A nanobody against a helical face of bacterial pyrophosphatase

The surface covered by the binder, a 113-residue nanobody, was an almost entirely helical part of a bacterial pyrophosphatase, with hydrophobic side chains set among acidic and basic ones. All structures were computed, and each statement about binding rests on a prediction rather than a measurement.

Target sequence: MTKQTLQDALIDIKLSWHIAKDRHPRKFSSPHEGYAVLLEEVDELWDEVKKKTFDKEAARKEAVQIGAIVIRFITELC

Starting nanobody: QVQLVESGGGLVQPGRSLRLSCAASGYISSDDRMAWYRQAPGKQRELVASIVLEKYAEYADSVKGRFTISRDNGKNTVYLQMNSLKPEDTAVYYCNVDIRKYWGQGTQVTVSS

Structure prediction before any mutation:
């Protein structure tokens, strides 16, 4: 159970990164842009967290996108 | 809201091939992950393969080079080509869309002499 959940999350993040690259092949032009894009997605997750009713599916989607942006930051700027 | 129906399982000898199919009865975005999981008796369900955009596939280490996942978004169908089958591949294989949304009822694959 726990090992499968971790593996599923890692795969979701990797596949989200692939989708983003396929749809938006332009790399981050600066660390400032990378940081700003990450903050925007964190705000999207916060919007889900602050709702009266927590939608686990919506929150998972936002969290996966955050992970994909982190991968982009690492691979494109570091 | 979306139903998944697996087919193609069966009993085969080691070294042979099977092709599993999973048809979805409803809209599935090309961005949604479609996947195959399996569960052997007494074991936890494990990921076998997943795919997005008909293009980006991931595999469990135990099946790399032997299994191939593919997806036809026009037919709302995902496939698992299973080559060089081994007894340890014996399990119920489940089709999945986004691990928390939709699961099929499973199809039995048995690999034995």
């Amino acid at each position: 159970m726990t090992k499968q959940t971790l593996q599923d999350a890692l795969i979701d993040i990797k596949l989200s990164w692939h989708i983003a690259k396929d749809r938006h092949p332009r790399k981050f032009s600066s660390p400032h842009e990378g940081y700003a894009v990450l903050l925007e997605e964190v705000d999207e997750l916060w919007d889900e967290v602050k709702k009266k009713t927590f939608d686990k599916e919506a929150a998972r989607k936002e969290a996966v996108q955050i992970g994909a942006i982190v991968i982009r930051f690492i691979t494109e700027l570091c | 809201q979306v139903q998944l129906v697996e087919s193609g399982g069966g009993l085969v000898q080691p070294g042979r091939s099977l092709r599993l199919s999973c048809a979805a009865s409803g809209y599935i975005s090309s961005d949604d992950r479609m996947a195959w999981y399996r569960q052997a008796p007494g074991k936890q369900r494990e990921l076998v393969a997943s795919i997005v955009l008909e293009k980006y596939a991931e595999y469990a280490d135990s099946v790399k080079g032997r299994f191939t996942i593919s997806r036809d978004n026009g037919k709302n169908t995902v496939y698992l080509q299973m080559n060089s089958l081994k007894p340890e591949d014996t399990a119920v294989y489940y089709c999945n869309v986004d691990i928390r949304k939709y699961w099929g009822q499973g199809t039995q694959v048995t690999v034995s002499s």

Numbering runs sequentially along each chain, without an antibody scheme. Mutations always refer to the binder, and each variant was built on and compared with the working design, the best so far. The starting nanobody had no reliably modelled position on the target.

After Asp31Glu/Tyr56Ser/Glu58Tyr/Ile99Tyr, the binder showed a predicted loss in affinity. The mutations spanned all three binding loops (CDRs), but neither design docked convincingly, so no contact could account for the loss.

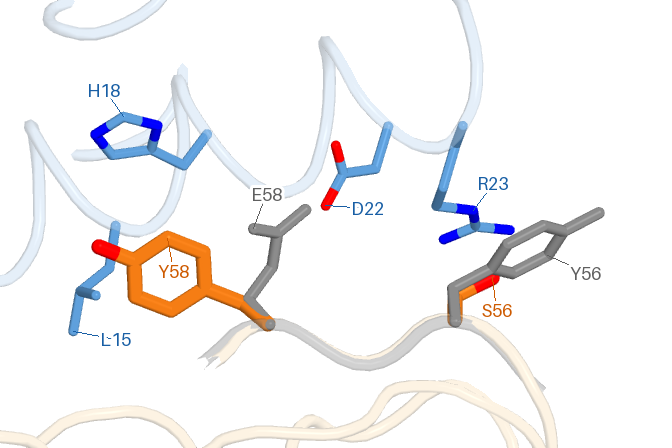
Glu58Tyr and Tyr56Ser near target Leu15, His18, Asp22 and Arg23, with the old binder laid onto the new pose; old side chains are gray, new ones orange and target residues blue. The close-ups each come from a single predicted structure, whose polar contacts are dashed; the discussion ignores those that don't recur across predictions.

For Glu58Asn, the computed binding outlook was negative. Removing this CDR2 charge while shortening the side chain may have mattered, though the binder's placement stayed uncertain.

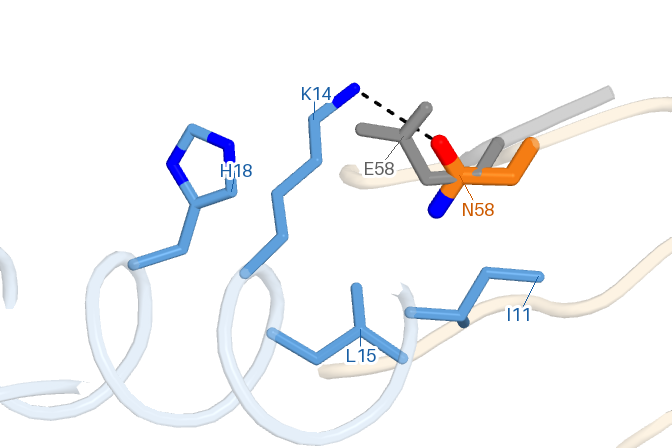
Glu58Asn beside target Ile11, Lys14, Leu15 and His18.

The Val52Thr/Tyr56Leu/Arg100Lys/Lys101His variant was predicted to bind less strongly than the working design. It altered two CDR2 residues and two basic CDR3 residues, again without a dependable model of the complex.

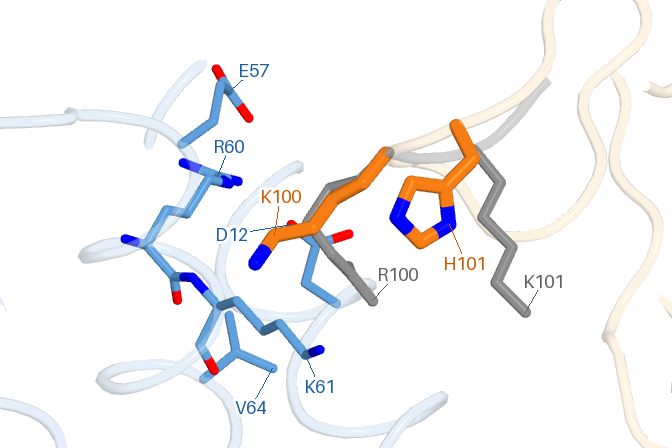
Arg100Lys and Lys101His near target Asp12, Glu57, Arg60, Lys61 and Val64, with the old binder laid onto the new pose.

Computationally, the binder carrying Arg33Glu/Tyr56Asn bound less favorably. It reversed a CDR1 charge and removed a CDR2 ring, but no trustworthy contacts showed which was costly.

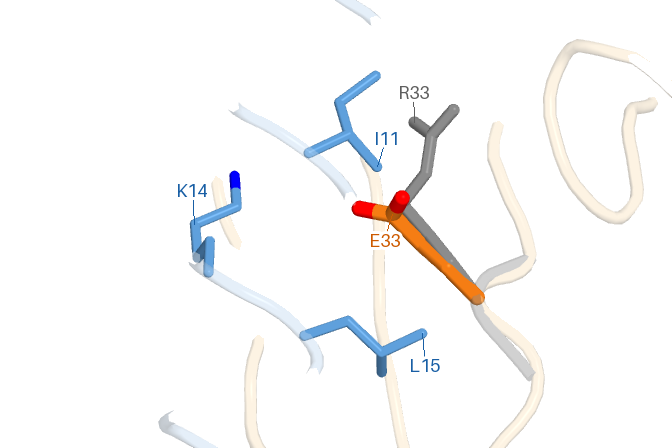
Arg33Glu near target Ile11, Lys14 and Leu15, with the old binder laid onto the new pose.

Lys55Tyr/Tyr56Ser/Glu58Ile/Arg100Tyr was modelled as probably looser. Three charged residues in CDR2 and CDR3 became uncharged, and the docking remained unresolved.

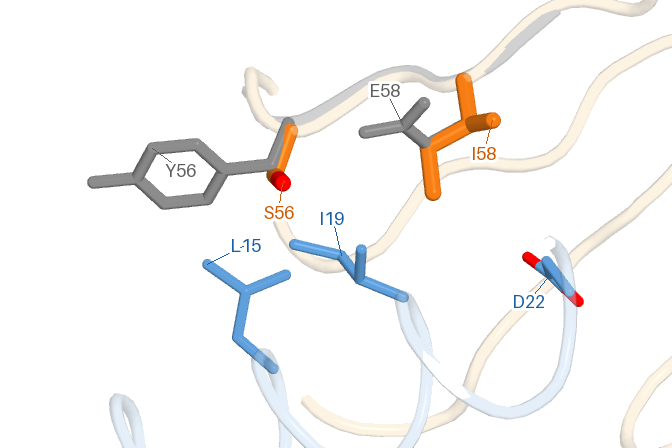
Glu58Ile and Tyr56Ser near target Leu15, Ile19 and Asp22, with the old binder laid onto the new pose.

After Glu58Asp, predicted affinity was about level, and the working design was retained. Aspartate keeps the charge that the similarly sized asparagine lacks, suggesting a preference for an acid here, although neither variant docked reliably.

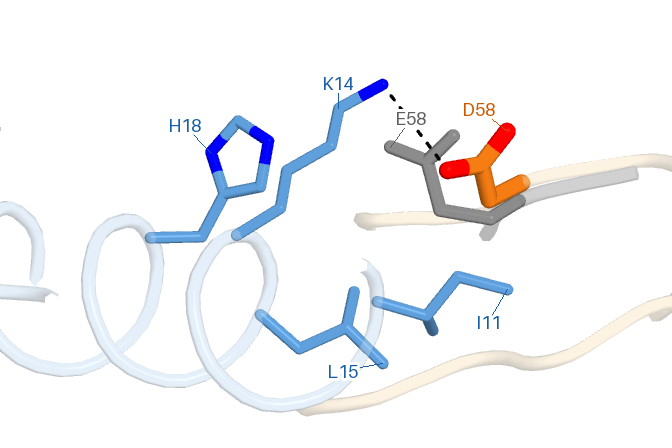
Glu58Asp beside target Ile11, Lys14, Leu15 and His18.

Ser30Leu/Asp31Phe/Tyr56His/Asp98Ala had a poorer computed outlook. It made CDR1 greasier and removed two acids overall, without yielding an interpretable interface.

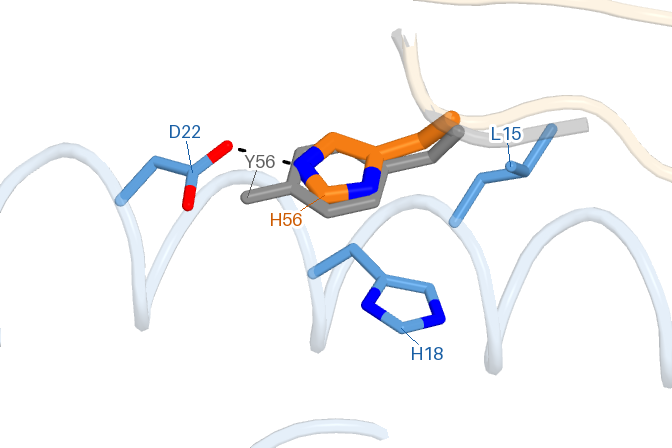
Tyr56His beside target Leu15, His18 and Asp22.

The Ser30Asp variant was expected to bind about as strongly as the working design and was not kept. The extra CDR1 charge did nothing to settle the pose.

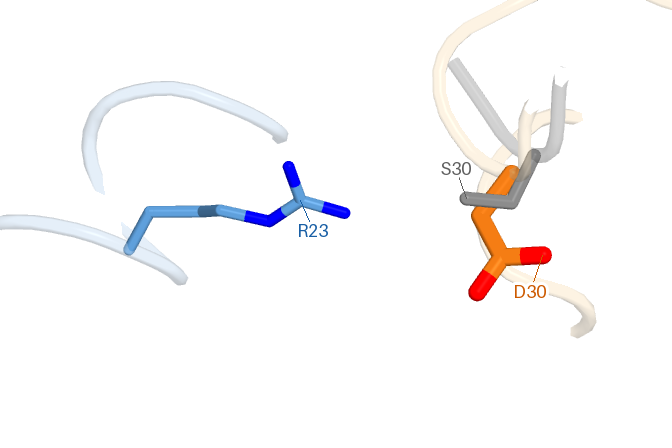
Ser30Asp beside target Arg23.

In the calculations, Lys55Arg/Tyr56Gln/Asp98Asn/Ile99Tyr bound unfavorably by comparison. With no credible pose, the CDR2 and CDR3 changes could not be disentangled.

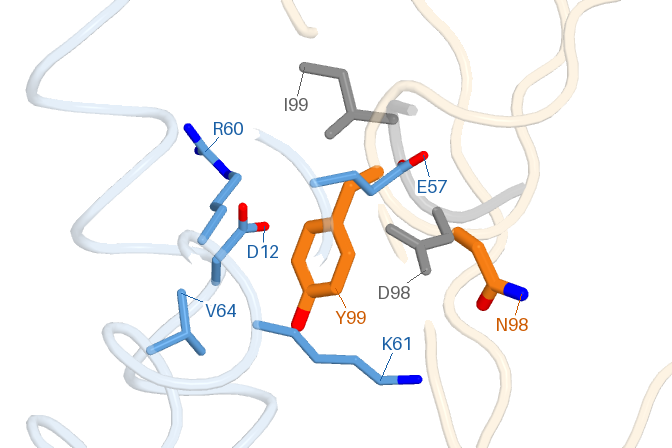
Ile99Tyr and Asp98Asn near target Asp12, Glu57, Arg60, Lys61 and Val64, with the old binder laid onto the new pose.

Lys55Leu/Glu58Ser was predicted to be looser. It stripped two charges from CDR2, consistent with a preference for an acid at 58, but offered no firm contacts to confirm that.

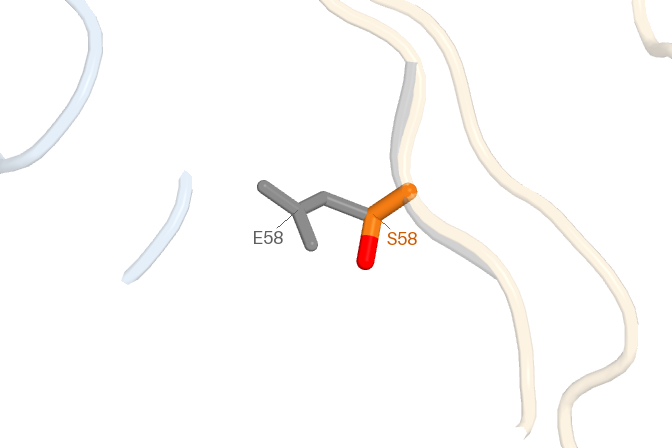
Glu58Ser, with the old binder laid onto the new pose and no target residue near enough to draw.

After Ile28Val/Ile99Leu, the binder showed a predicted gain in affinity and became the working design. The model now placed it with confidence. Leu99 in CDR3 rested against the target's Asp12 and Lys61, while Val28 in CDR1 made no consistent contact. Leucine branches farther from the backbone than isoleucine and may have fitted better against the carbon portions of those side chains, but neither mutation was tested alone.

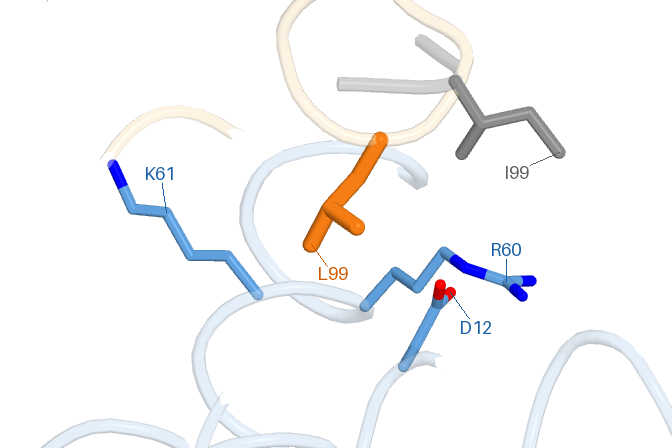
Ile99Leu near target Asp12, Arg60 and Lys61, with the old binder laid onto the new pose.

For Tyr56Thr, the computed outlook was strongly positive, and the mutation was carried forward. Tyr56 had lain against the target's His18 and Asp22, hydrogen bonding to the latter; threonine touched only His18. Elsewhere, the binder's Arg33 gained hydrogen bonds to target Ser16 and the Asp12 backbone, and its Ser30 backbone gained one to target Arg23. Binder Asp31 lost its contact with target Ile19 and its salt bridge to Arg23, and binder Lys55 lost its bridge to Asp22. The smaller residue perhaps let this particular set of loops settle differently, since the local contacts alone did not explain the gain.

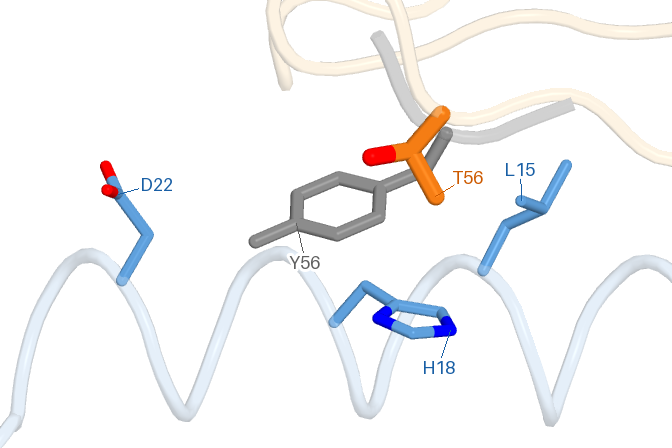
Tyr56Thr beside target Leu15, His18 and Asp22.

The Arg33His/Leu53Lys/Thr56Tyr/Glu58Asp variant was predicted to bind more strongly and became the working design. His33 gave up arginine's salt bridge and backbone hydrogen bond to target Asp12, but kept the bond to Ser16 and nestled against Asp12, Leu15 and Ser16. Leu53 in CDR2 had touched target His18 and Asp22; lysine left His18 and added a salt bridge to Asp22. The restored Tyr56 regained its packing and hydrogen bond with that same acid. Asp58 kept glutamate's salt bridge to target Lys14 and its contacts with Ile11 and Leu15, though it no longer lay along Lys14.

In CDR1, Asp31 recovered its salt bridge and packed against target Ile19 and Arg23, while the Ser30 backbone bond disappeared. Better charge pairing plausibly helped, but no single mutation could be credited. Tyrosine's return suggested that the best residue at 56 depended on its neighbors.

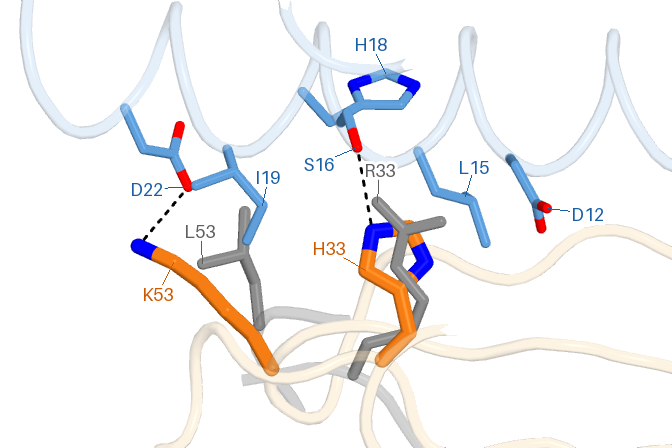
Arg33His and Leu53Lys among target Asp12, Leu15, Ser16, His18, Ile19 and Asp22.

Computationally, the binder carrying Ile51Tyr/Lys101Tyr bound far less favorably and no longer docked reliably. Ile51 in CDR2 had only grazed target Leu15, and Lys101 in CDR3 target Glu57, so lost contacts explained little. Position 51 usually faces into a nanobody's core, where a bulky ring could have disturbed the loop.

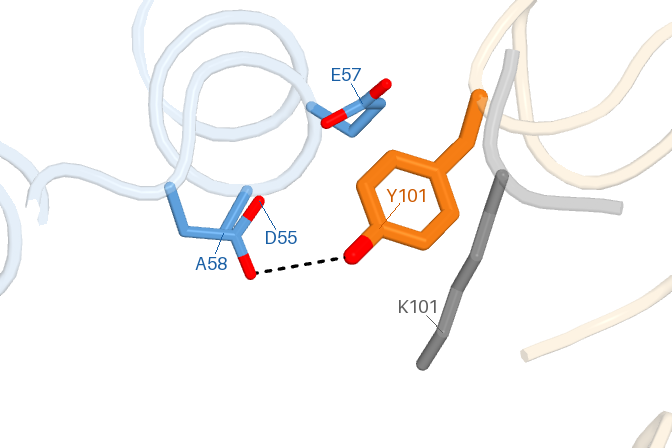
Lys101Tyr near target Asp55, Glu57 and Ala58.

Ile51Leu/Leu99Val was modelled as much looser, with no dependable pose. Leu99 had been packing against target Asp12, Lys61 and Val64. Valine is shorter and, like the original isoleucine, branches next to the backbone, so it may have filled that site poorly. The simultaneous change at 51, which had scarcely met the target, could also have been responsible.

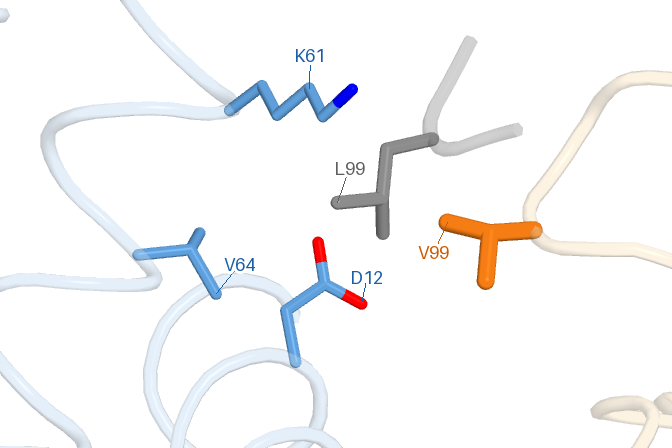
Leu99Val beside target Asp12, Lys61 and Val64.

After Asp31Asn/Val52Ile/Tyr56Phe/Tyr59Ile, predicted affinity fell sharply and the placement became uncertain. Asparagine could not preserve the salt bridge to target Arg23, and phenylalanine lacked the hydroxyl that bonded to Asp22. Isoleucine added bulk where Val52 had fitted against target Leu15 and Ile19, while Tyr59 had merely brushed Ile11. Any of these changes might have contributed.

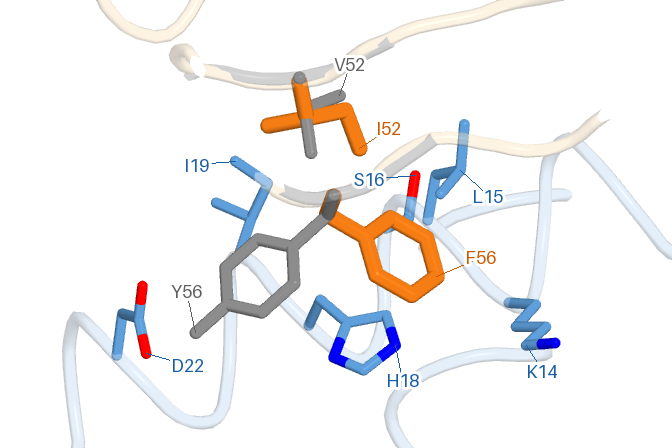
Val52Ile and Tyr56Phe near target Lys14, Leu15, Ser16, His18, Ile19 and Asp22, with the variant laid onto the earlier design's pose.

For Tyr56Lys/Asp58Glu, the computed outlook was strongly negative, and the pose was again unresolved. Lysine removed the ring lying against target His18 and Asp22 and put another positive charge near the binder's Lys53. Glutamate had bridged to target Lys14 in an earlier design, making position 56 the likelier cause, though this was not isolated.

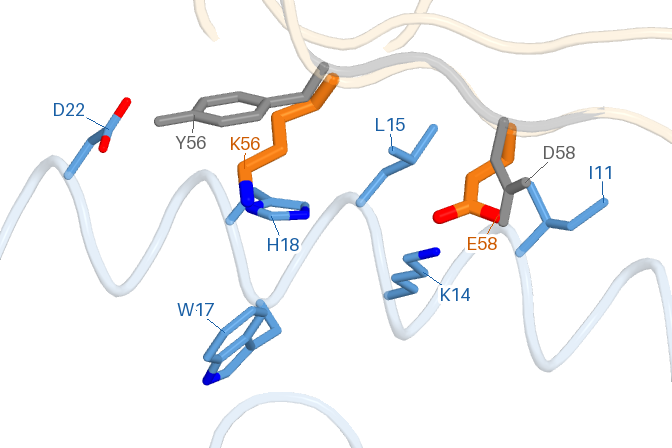
Asp58Glu and Tyr56Lys near target Ile11, Lys14, Leu15, Trp17, His18 and Asp22, with the variant laid onto the earlier design's pose.

The Asp31Gln/Ser50Lys/Tyr56Trp/Tyr59Leu variant was predicted to bind far less strongly, although it stayed docked. Ser50 in CDR2 had hardly reached target Ile11 and Leu15; lysine packed against both and formed salt bridges with Asp8 and Asp12. Framework residues Tyr37 and Glu46 gained hydrogen bonds to target Asp8 and Gln4, respectively, and Leu59 remained peripheral.

Against that, Gln31 replaced the salt bridge and packing at target Arg23 with a hydrogen bond, Trp56 still bonded to Asp22 but packed only against His18, and binder His33 lost its packing against Ser16. The contacts did not clearly explain so large a drop. Burying lysine's charge beside hydrophobic residues may have cost more than its salt bridges returned.

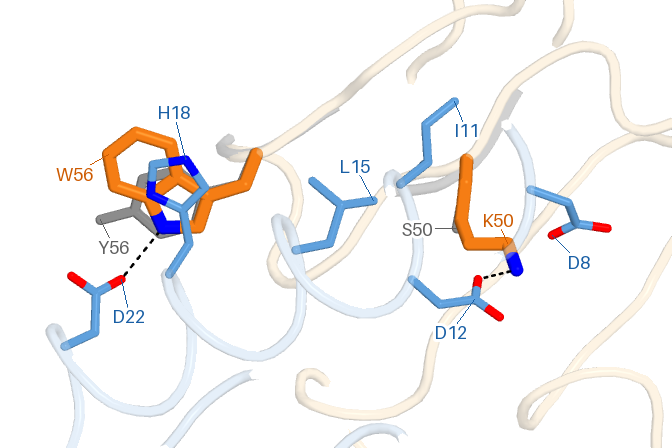
Tyr56Trp and Ser50Lys among target Asp8, Ile11, Asp12, Leu15, His18 and Asp22.

The best design overall carried Ile28Val/Arg33His/Leu53Lys/Glu58Asp/Ile99Leu, with Tyr56 restored. It had a confidently modelled interface and was predicted to bind far better than the starting nanobody.

Final nanobody: QVQLVESGGGLVQPGRSLRLSCAASGYVSSDDHMAWYRQAPGKQRELVASIVKEKYADYADSVKGRFTISRDNGKNTVYLQMNSLKPEDTAVYYCNVDLRKYWGQGTQVTVSS

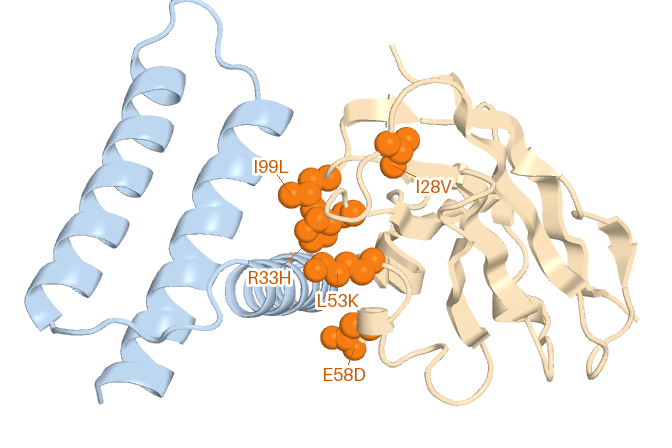
The whole final complex, with the target pale blue, the binder pale orange and side chains that differ from the start as orange spheres.

On this target, the predictions favored compact side chains over a hydrophobic strip, with matched charges around it. Binder Val52 covered target Leu15 and Ile19, His33 joined Leu15 and Ser16, and Leu99 lay against Asp12, Lys61 and Val64. The favored charges were acids at binder positions 31, 58 and 98, facing target Arg23, Lys14 and Lys61, and bases at 53 and 100, facing Asp22 and Asp8, although Arg100 also sat near the like-charged Arg60. Position 56 suited threonine in one setting and tyrosine, bonded to target Asp22, in another. The framework contributed too, with Leu47 against target Asp8 and Ile11, and Gln44, Glu46 and Asp61 meeting Met1, Gln4 and Gln7.

The predictions argued against neutralizing the binder's acids, replacing Ile51, shortening Leu99 or putting lysine at 50 or 56, though most of that evidence came from combined mutations. They favored preserving the packing and charge pairs together, since added contacts alone did not ensure tighter predicted binding.